# Side-Chain Requirements for a Minibinder to an L,D-Transpeptidase Domain

A surface that mixes hydrophobic side chains with arginines poses a chemical problem: a partner must cover the former without stranding the charges of the latter. This site on an L,D-TPase catalytic domain-containing protein from Hyphomicrobiales is such a surface, formed by strands, loops and a helix. All structures and binding effects described here are computational predictions, not laboratory measurements.

Target sequence: MQVALKKKSCKKRTLIDSVIVRRLASTRARGVLCVGQHRFFCALGRAGISAFKREGDGATPLARMRCLGGFRSNFYHSFPRSVLPFRRIREQDGWCDASGDANYNRLVRLPYRKSAEKMQRKDGLYAIGLILDWNSTERKMARGSAIFMHLSRNNYAPTEGCIALTRRDMARLLPHISRRTKIVVLG

Starting minibinder, 69 residues: MNKELIKEAAEMIKDDPEGREIIQEFANNYKFISDEVGKMTKAEAEDDFEIAIDVFLQDSLDFLERKAQ

In silico complex, binder last:
Amino acid sequence: MQVALKKKSCKKRTLIDSVIVRRLASTRARGVLCVGQHRFFCALGRAGISAFKREGDGATPLARMRCLGGFRSNFYHSFPRSVLPFRRIREQDGWCDASGDANYNRLVRLPYRKSAEKMQRKDGLYAIGLILDWNSTERKMARGSAIFMHLSRNNYAPTEGCIALTRRDMARLLPHISRRTKIVVLG
Amino acid sequence: MNKELIKEAAEMIKDDPEGREIIQEFANNYKFISDEVGKMTKAEAEDDFEIAIDVFLQDSLDFLERKAQ
């Protein structure tokens, strides 16, 4: 394979313009995430990719998105180098998914008066994650709350709409991602 | 052709725990695609298998490059 192409590898972390996400033919809920010539398997929403994403539909949106930043837990070893801001998850951190609420699709403090997902998870899926800007500016009702890129379960088990990578692949990807990088999900 | 590259990569990494994880991930992904072949055209199946092979070969090369440093 391409060992000769990697000799004398440059230690500079090249930031990239775009990441392309497409589904596999074998299942709508698994995809490939492409960065130049590198390919990473990923999990997608159980309903596949949808141009008409709605809250609760289990779909990954057909969209061009940017990374707003990320989150991390306290419990894992060395964190990958990144130019993005990462927030350590606290016990009181919730992500509001209550359509119609003033803080819809925003971080809130728990306990919260409306529906909010607890960010501190026991299953470790949010040990490392990126917040994508799906429905973050306009926050239109019922178009769906947070789309994250987070860690995968059980060999790419389907998500509820997020994109999931293995820990190893997330660590390989993060040094190349900035706020200018576009995460492009294609149908 | 790809079978020879896959075998060579596997032989080079099999004696390390991380290398064995890379091999196991490939086996799992290949089996997943194989189980779905009946639902795909030949071209679709070939594309999915190519992705799995590319991921495995790239993971193997990245592992070997790290160990050589």

Each mutant of the binder is built from, and compared with, the best design so far, called the template.

## The strand surface and its flanking arginines

V55W replaces binder Val55, which rests on Arg39 and Phe41 of a target strand. Predicted binding after this mutation is much weaker. No reliable binding geometry emerges, possibly because the indole is too large for the space.

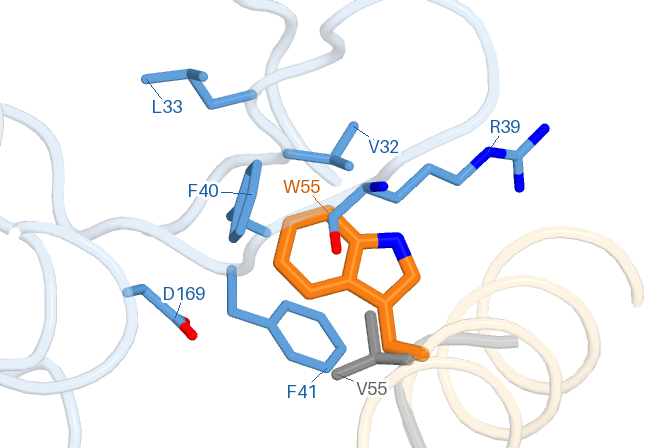
V55W laid onto the template's pose, with the old side chain gray, the new one orange and target residues, including Arg39 and Phe41, blue. Here and below, any dashes link polar atoms that lie close in one sampled model; the description keeps to bonds found in a majority of the models.

I22Y + I51V + V55E alters the same valine along with Ile22, which grazes target Arg168, and Ile51, which contacts target Leu24, Val32, Arg39 and Phe41. In this mutant, modelled recognition of the target is far poorer than in the template. The binder cannot be placed with confidence. A carboxylate against Phe41 may be costly, but its effect is not isolated.

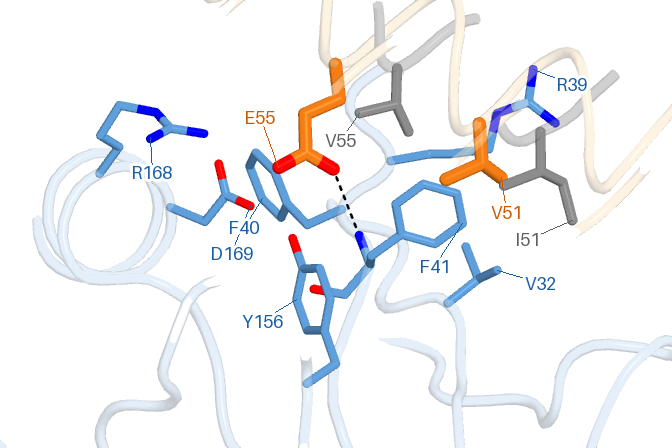
I51V and V55E beside target Val32, Arg39 and Phe41.

E25Y + N29E + D54Y changes three polar residues: Glu25 and Asp54 form salt bridges with target Arg168 and Arg39 respectively, while Asn29 hydrogen-bonds to target Arg30 and touches Phe41. The computed result is weaker binding. The new contacts are uncertain, though removing two salt bridges is a plausible cause.

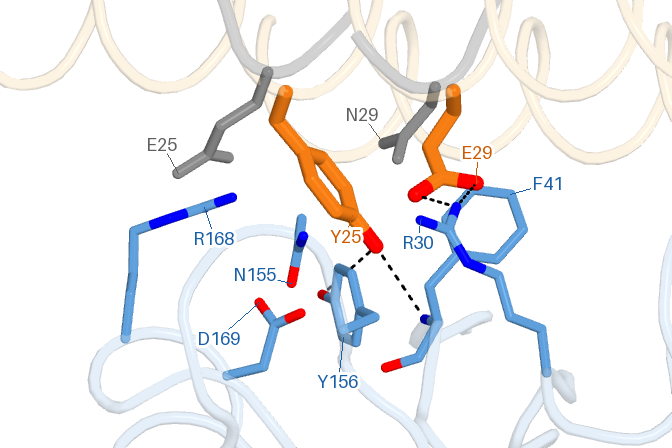
N29E and E25Y near target Arg30, Phe41 and Arg168.

## The Leu24–Thr27 loop and its surroundings

F32L changes a residue in binder helix 2 that lies against target Thr27 and Arg30. Binding is predicted to be much stronger, and this mutant becomes the template. Leu32 keeps both contacts, and binder Asp47 gains a salt bridge with target Arg22. The smaller hydrophobe may let the binder settle more favorably.

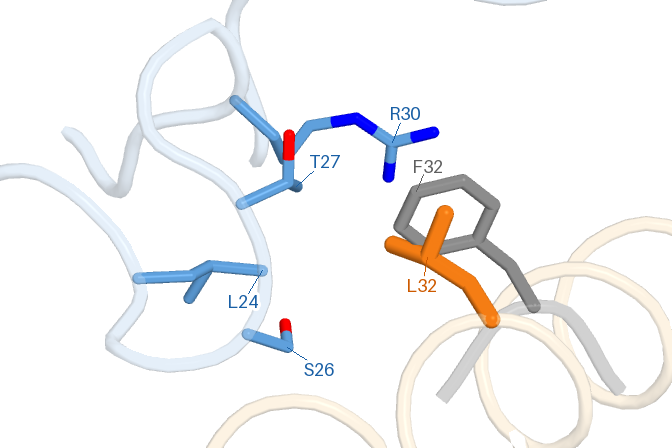
F32L beside target Thr27 and Arg30.

I33Q replaces the neighboring Ile33, which only brushes target Ser26. Predicted recognition is far poorer than in the template. Gln33 now rests on Ser26, but binder Leu32 loses target Thr27, suggesting that the isoleucine helps position this stretch of helix.

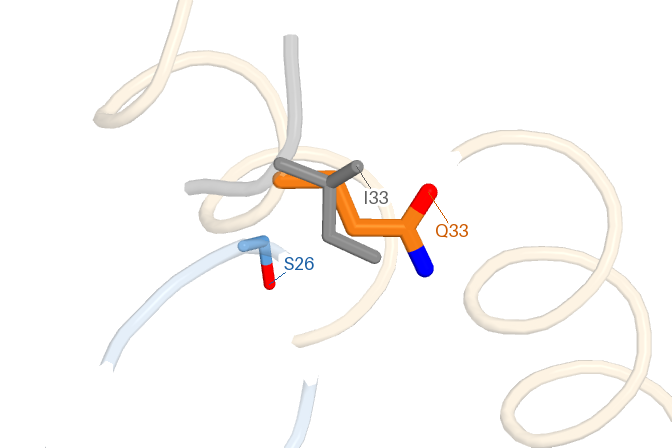
I33Q beside target Ser26.

M40S + D47K + V55T alters Met40, which touches target Ala25 and Ser26, Asp47, paired with target Arg22, and Val55, over target Arg39 and Phe41. The calculation gives much weaker binding, with no dependable arrangement of the complex. Reduced nonpolar contact and a lysine facing an arginine could both contribute.

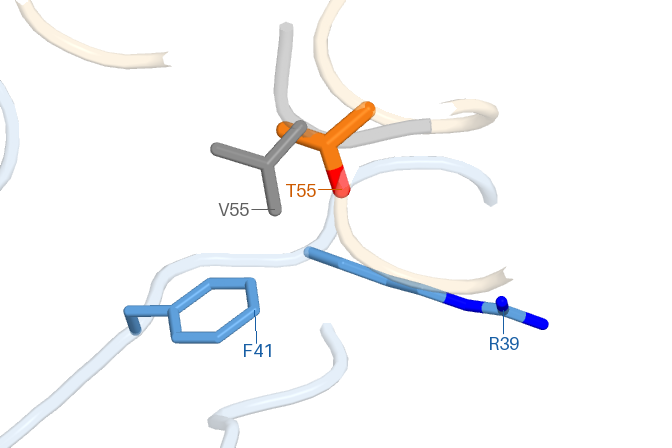
V55T beside target Arg39 and Phe41.

E36N shortens and neutralizes a helix 2 side chain touching target Ser26. Binding is expected to be stronger, and the mutation is carried forward. Asn36 retains that contact, while binder Glu21 gains a salt bridge with target Arg168. The local contacts do not explain the gain.

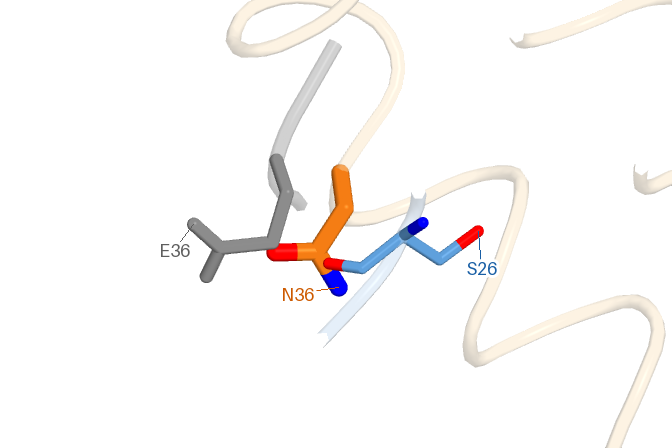
E36N beside target Ser26.

## The Arg168 edge

E25Y, now alone, replaces the glutamate paired with target Arg168. In this mutant, modelled recognition is poorer than in the template. Tyr25 lies against target Thr166, while Arg168 trades binder Glu21 for Glu18 and meets binder Ile22. The bulky ring may fit this polar edge poorly.

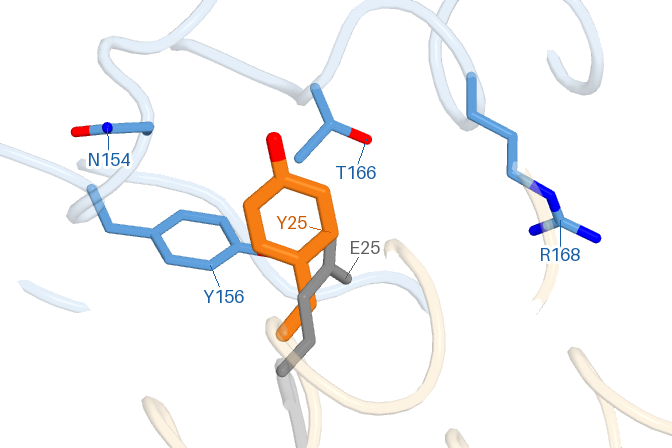
E25Y among target Tyr156, Thr166 and Arg168.

E18Q removes the charge from Glu18, which touches target Arg168. Computed binding is essentially unaltered, so the template stands. Gln18 makes no persistent contact and binder Glu21 loses its salt bridge, suggesting that these exposed interactions contribute little.

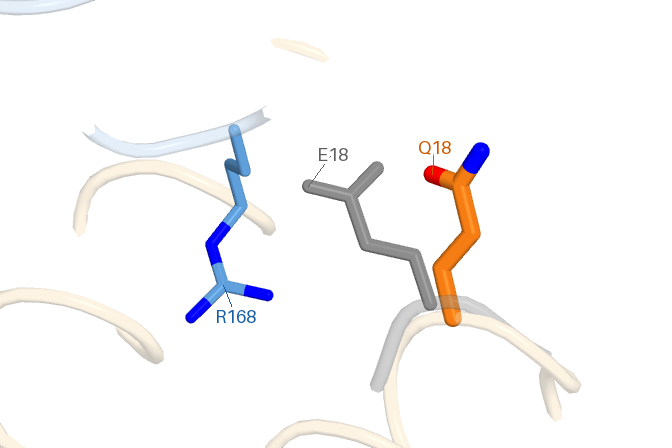
E18Q near target Arg168.

## Phe41, the target's amino terminus and Tyr156

E8D + V55L + L64V changes Glu8, which touches target Met1, Val55, over target Arg39 and Phe41, and Leu64, which skims target Leu5. Predicted binding is much weaker, and the binder's placement is unresolved. Leucine branches farther from the backbone than valine and may fit position 55 badly, although the other mutations could share responsibility.

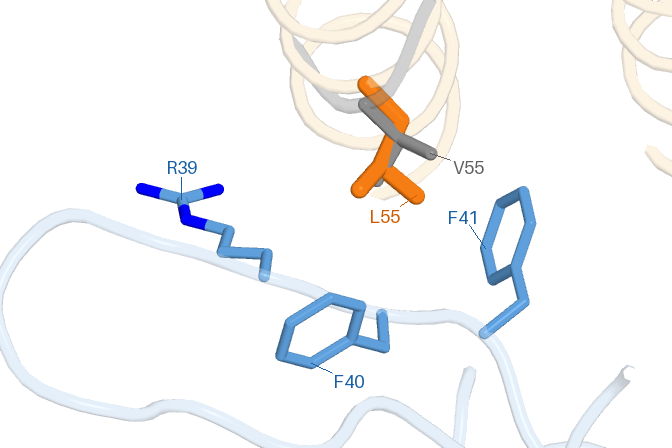
V55L beside target Arg39, Phe40 and Phe41.

V55I + L57E + L61N alters that valine and two helix 3 leucines: Leu57 touches target Leu5, and Leu61 touches target Leu5, Lys6, Lys8 and Ser9. Predicted recognition improves over the template, and all three mutations are kept. Ile55 adds target Phe40 to its contacts, while Glu57 and Asn61 release the amino terminus. Target Arg168 exchanges binder Glu21 and Glu25 for Glu18 and Ile22, and Glu25 hydrogen-bonds to target Tyr156. Isoleucine plausibly extends the packing while preserving valine's β-branching, but its share cannot be separated.

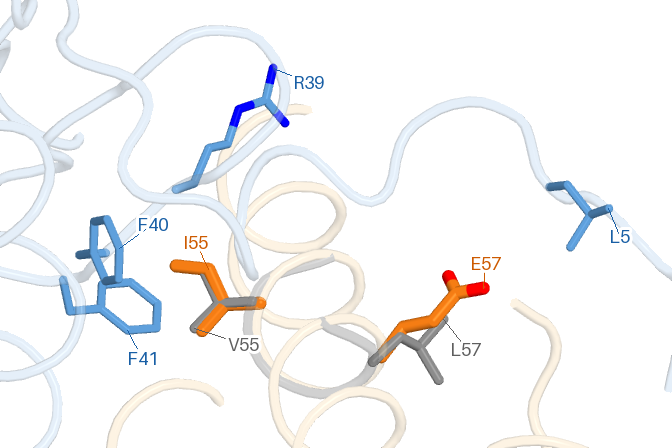
V55I and L57E with target Leu5, Arg39, Phe40 and Phe41.

E25P removes the side chain now hydrogen-bonded to target Tyr156. Computed binding is about the same, and the mutation is not adopted. Pro25 still touches Tyr156. Binder Asn28 gains a hydrogen bond to target Arg30 and binder Leu32 reaches target Ser26, while binder Ile51 loses target Phe41. These changes may offset one another.

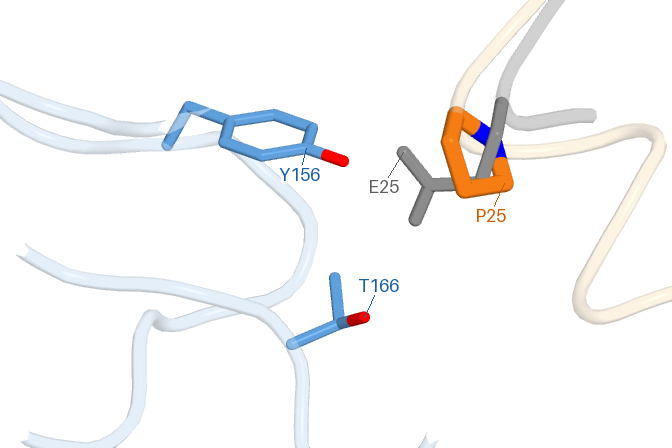
E25P beside target Tyr156 and Thr166.

## Where the loop meets the strands

L32E puts a charge where leucine lies against target Thr27 and Arg30. Binding after this mutation is predicted to be much weaker. Glu32 scarcely reaches either residue, and the contacts at target Arg168 and Tyr156 rearrange. Despite the nearby arginine, this position appears to need nonpolar packing.

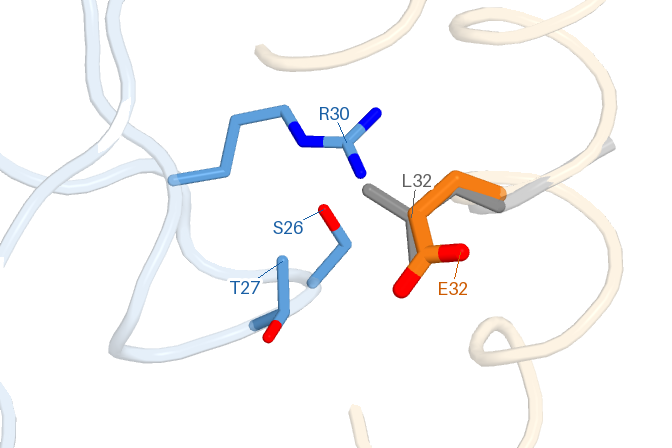
L32E near target Ser26, Thr27 and Arg30.

I51W enlarges a residue seated on target Leu24, Val32 and Phe41. Modelled recognition is poorer than in the template. Trp51 contacts target Val32, Cys34 and Arg39, and binder Asp54 loses its salt bridge to that arginine. Binder Gln58 and Asn61 gain hydrogen bonds, but these apparently cannot compensate for a ring too large for the original seat.

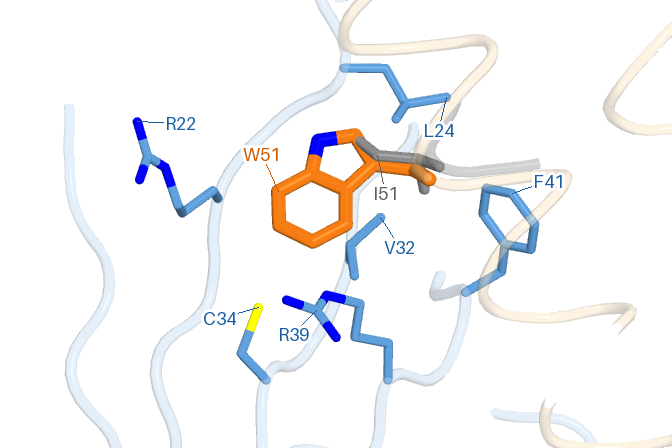
I51W among target Leu24, Val32, Cys34, Arg39 and Phe41.

D48E lengthens Asp48, which touches target Leu24 and hydrogen-bonds to the backbone of target Ala25 and Ser26 and to the Ser26 side chain. The calculation gives much weaker binding. Glu48 keeps those hydrogen bonds, so they do not explain the loss. The extra methylene may displace the binder, consistent with binder Glu18 and Ile22 losing their interactions with target Arg168.

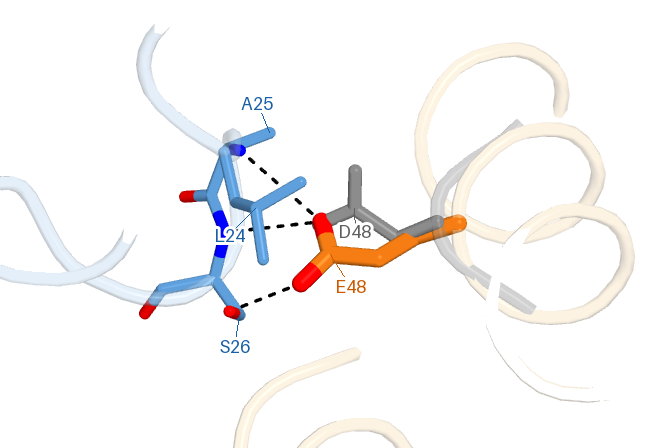
D48E beside target Leu24, Ala25 and Ser26.

L32F + I55V + N61L restores three starting residues, replacing Leu32 on target Thr27 and Arg30, Ile55 on target Arg39 through Phe41, and the unengaged Asn61. Predicted binding is much weaker. Phe32 keeps the same partners, Val55 loses target Phe40, and Leu61 only grazes target Ala4 and Leu5. The earlier effect of F32L alone suggests that position 32 accounts for part of the decline.

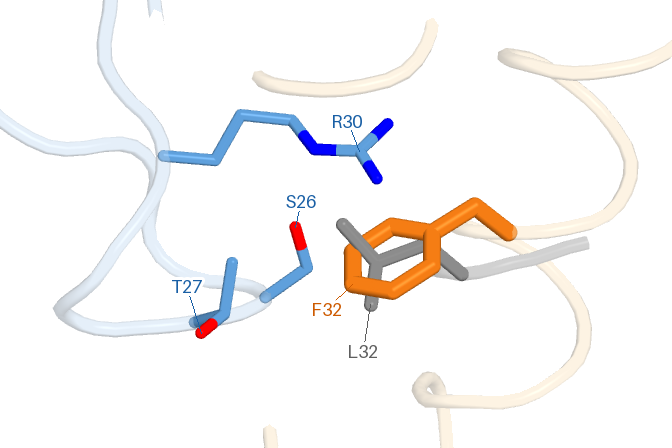
L32F beside target Ser26, Thr27 and Arg30.

A27V + N29L + D48E changes Ala27, which has no lasting target contact, Asn29, which meets target Arg30 and Phe41, and the loop-binding Asp48. Modelled recognition is far poorer than in the template. Val27 remains unengaged, Leu29 keeps Phe41 but loses the Arg30 hydrogen bond, and Glu48 still holds the loop. D48E is damaging alone and may suffice to explain the result.

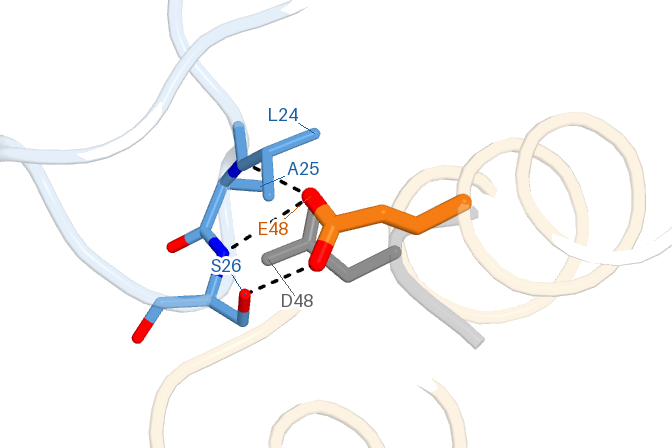
D48E in the triple mutant, with target Leu24, Ala25 and Ser26.

## The interface as a whole

The best design carries F32L + E36N + V55I + L57E + L61N and is predicted to bind much more strongly than the starting minibinder, through a confidently modelled interface.

Final sequence: MNKELIKEAAEMIKDDPEGREIIQEFANNYKLISDNVGKMTKAEAEDDFEIAIDIFEQDSNDFLERKAQ

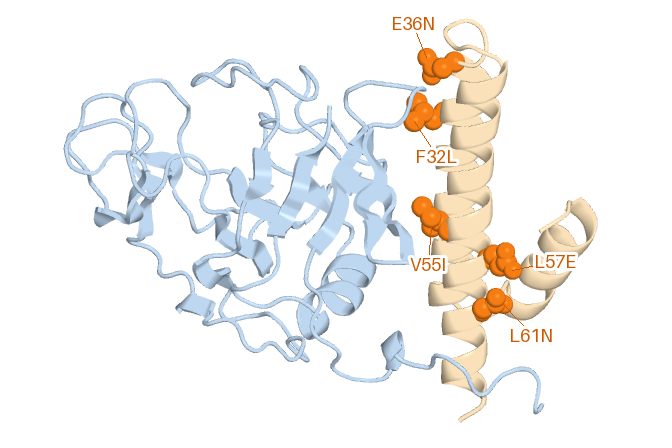
The final complex, with the target pale blue, the binder pale orange and side chains that differ from the start as orange spheres.

The predictions favor medium-sized aliphatic side chains at the center of the interface: binder Ile51 and Ile55 over the strands around target Phe41, and binder Leu32 against target Thr27 and Arg30. At the target's Ala25 and Ser26, they favor the short carboxylate of binder Asp48, with isoleucine at position 33 and asparagine at 36. Binder Asp54, Asp59 and Asp62 supply acidic partners for target Arg39, Arg168 and Arg172, although none is tested alone, whereas the charges at binder positions 18 and 25 appear individually dispensable.

The predictions disfavor aromatic bulk at binder positions 25, 32, 51 and 55, glutamate at 32 or 48, and glutamine at 33. Leucine, threonine and glutamate at 55 are also suspect, though seen only in combination. In these models, side-chain length and shape matter even when the chemistry is conserved.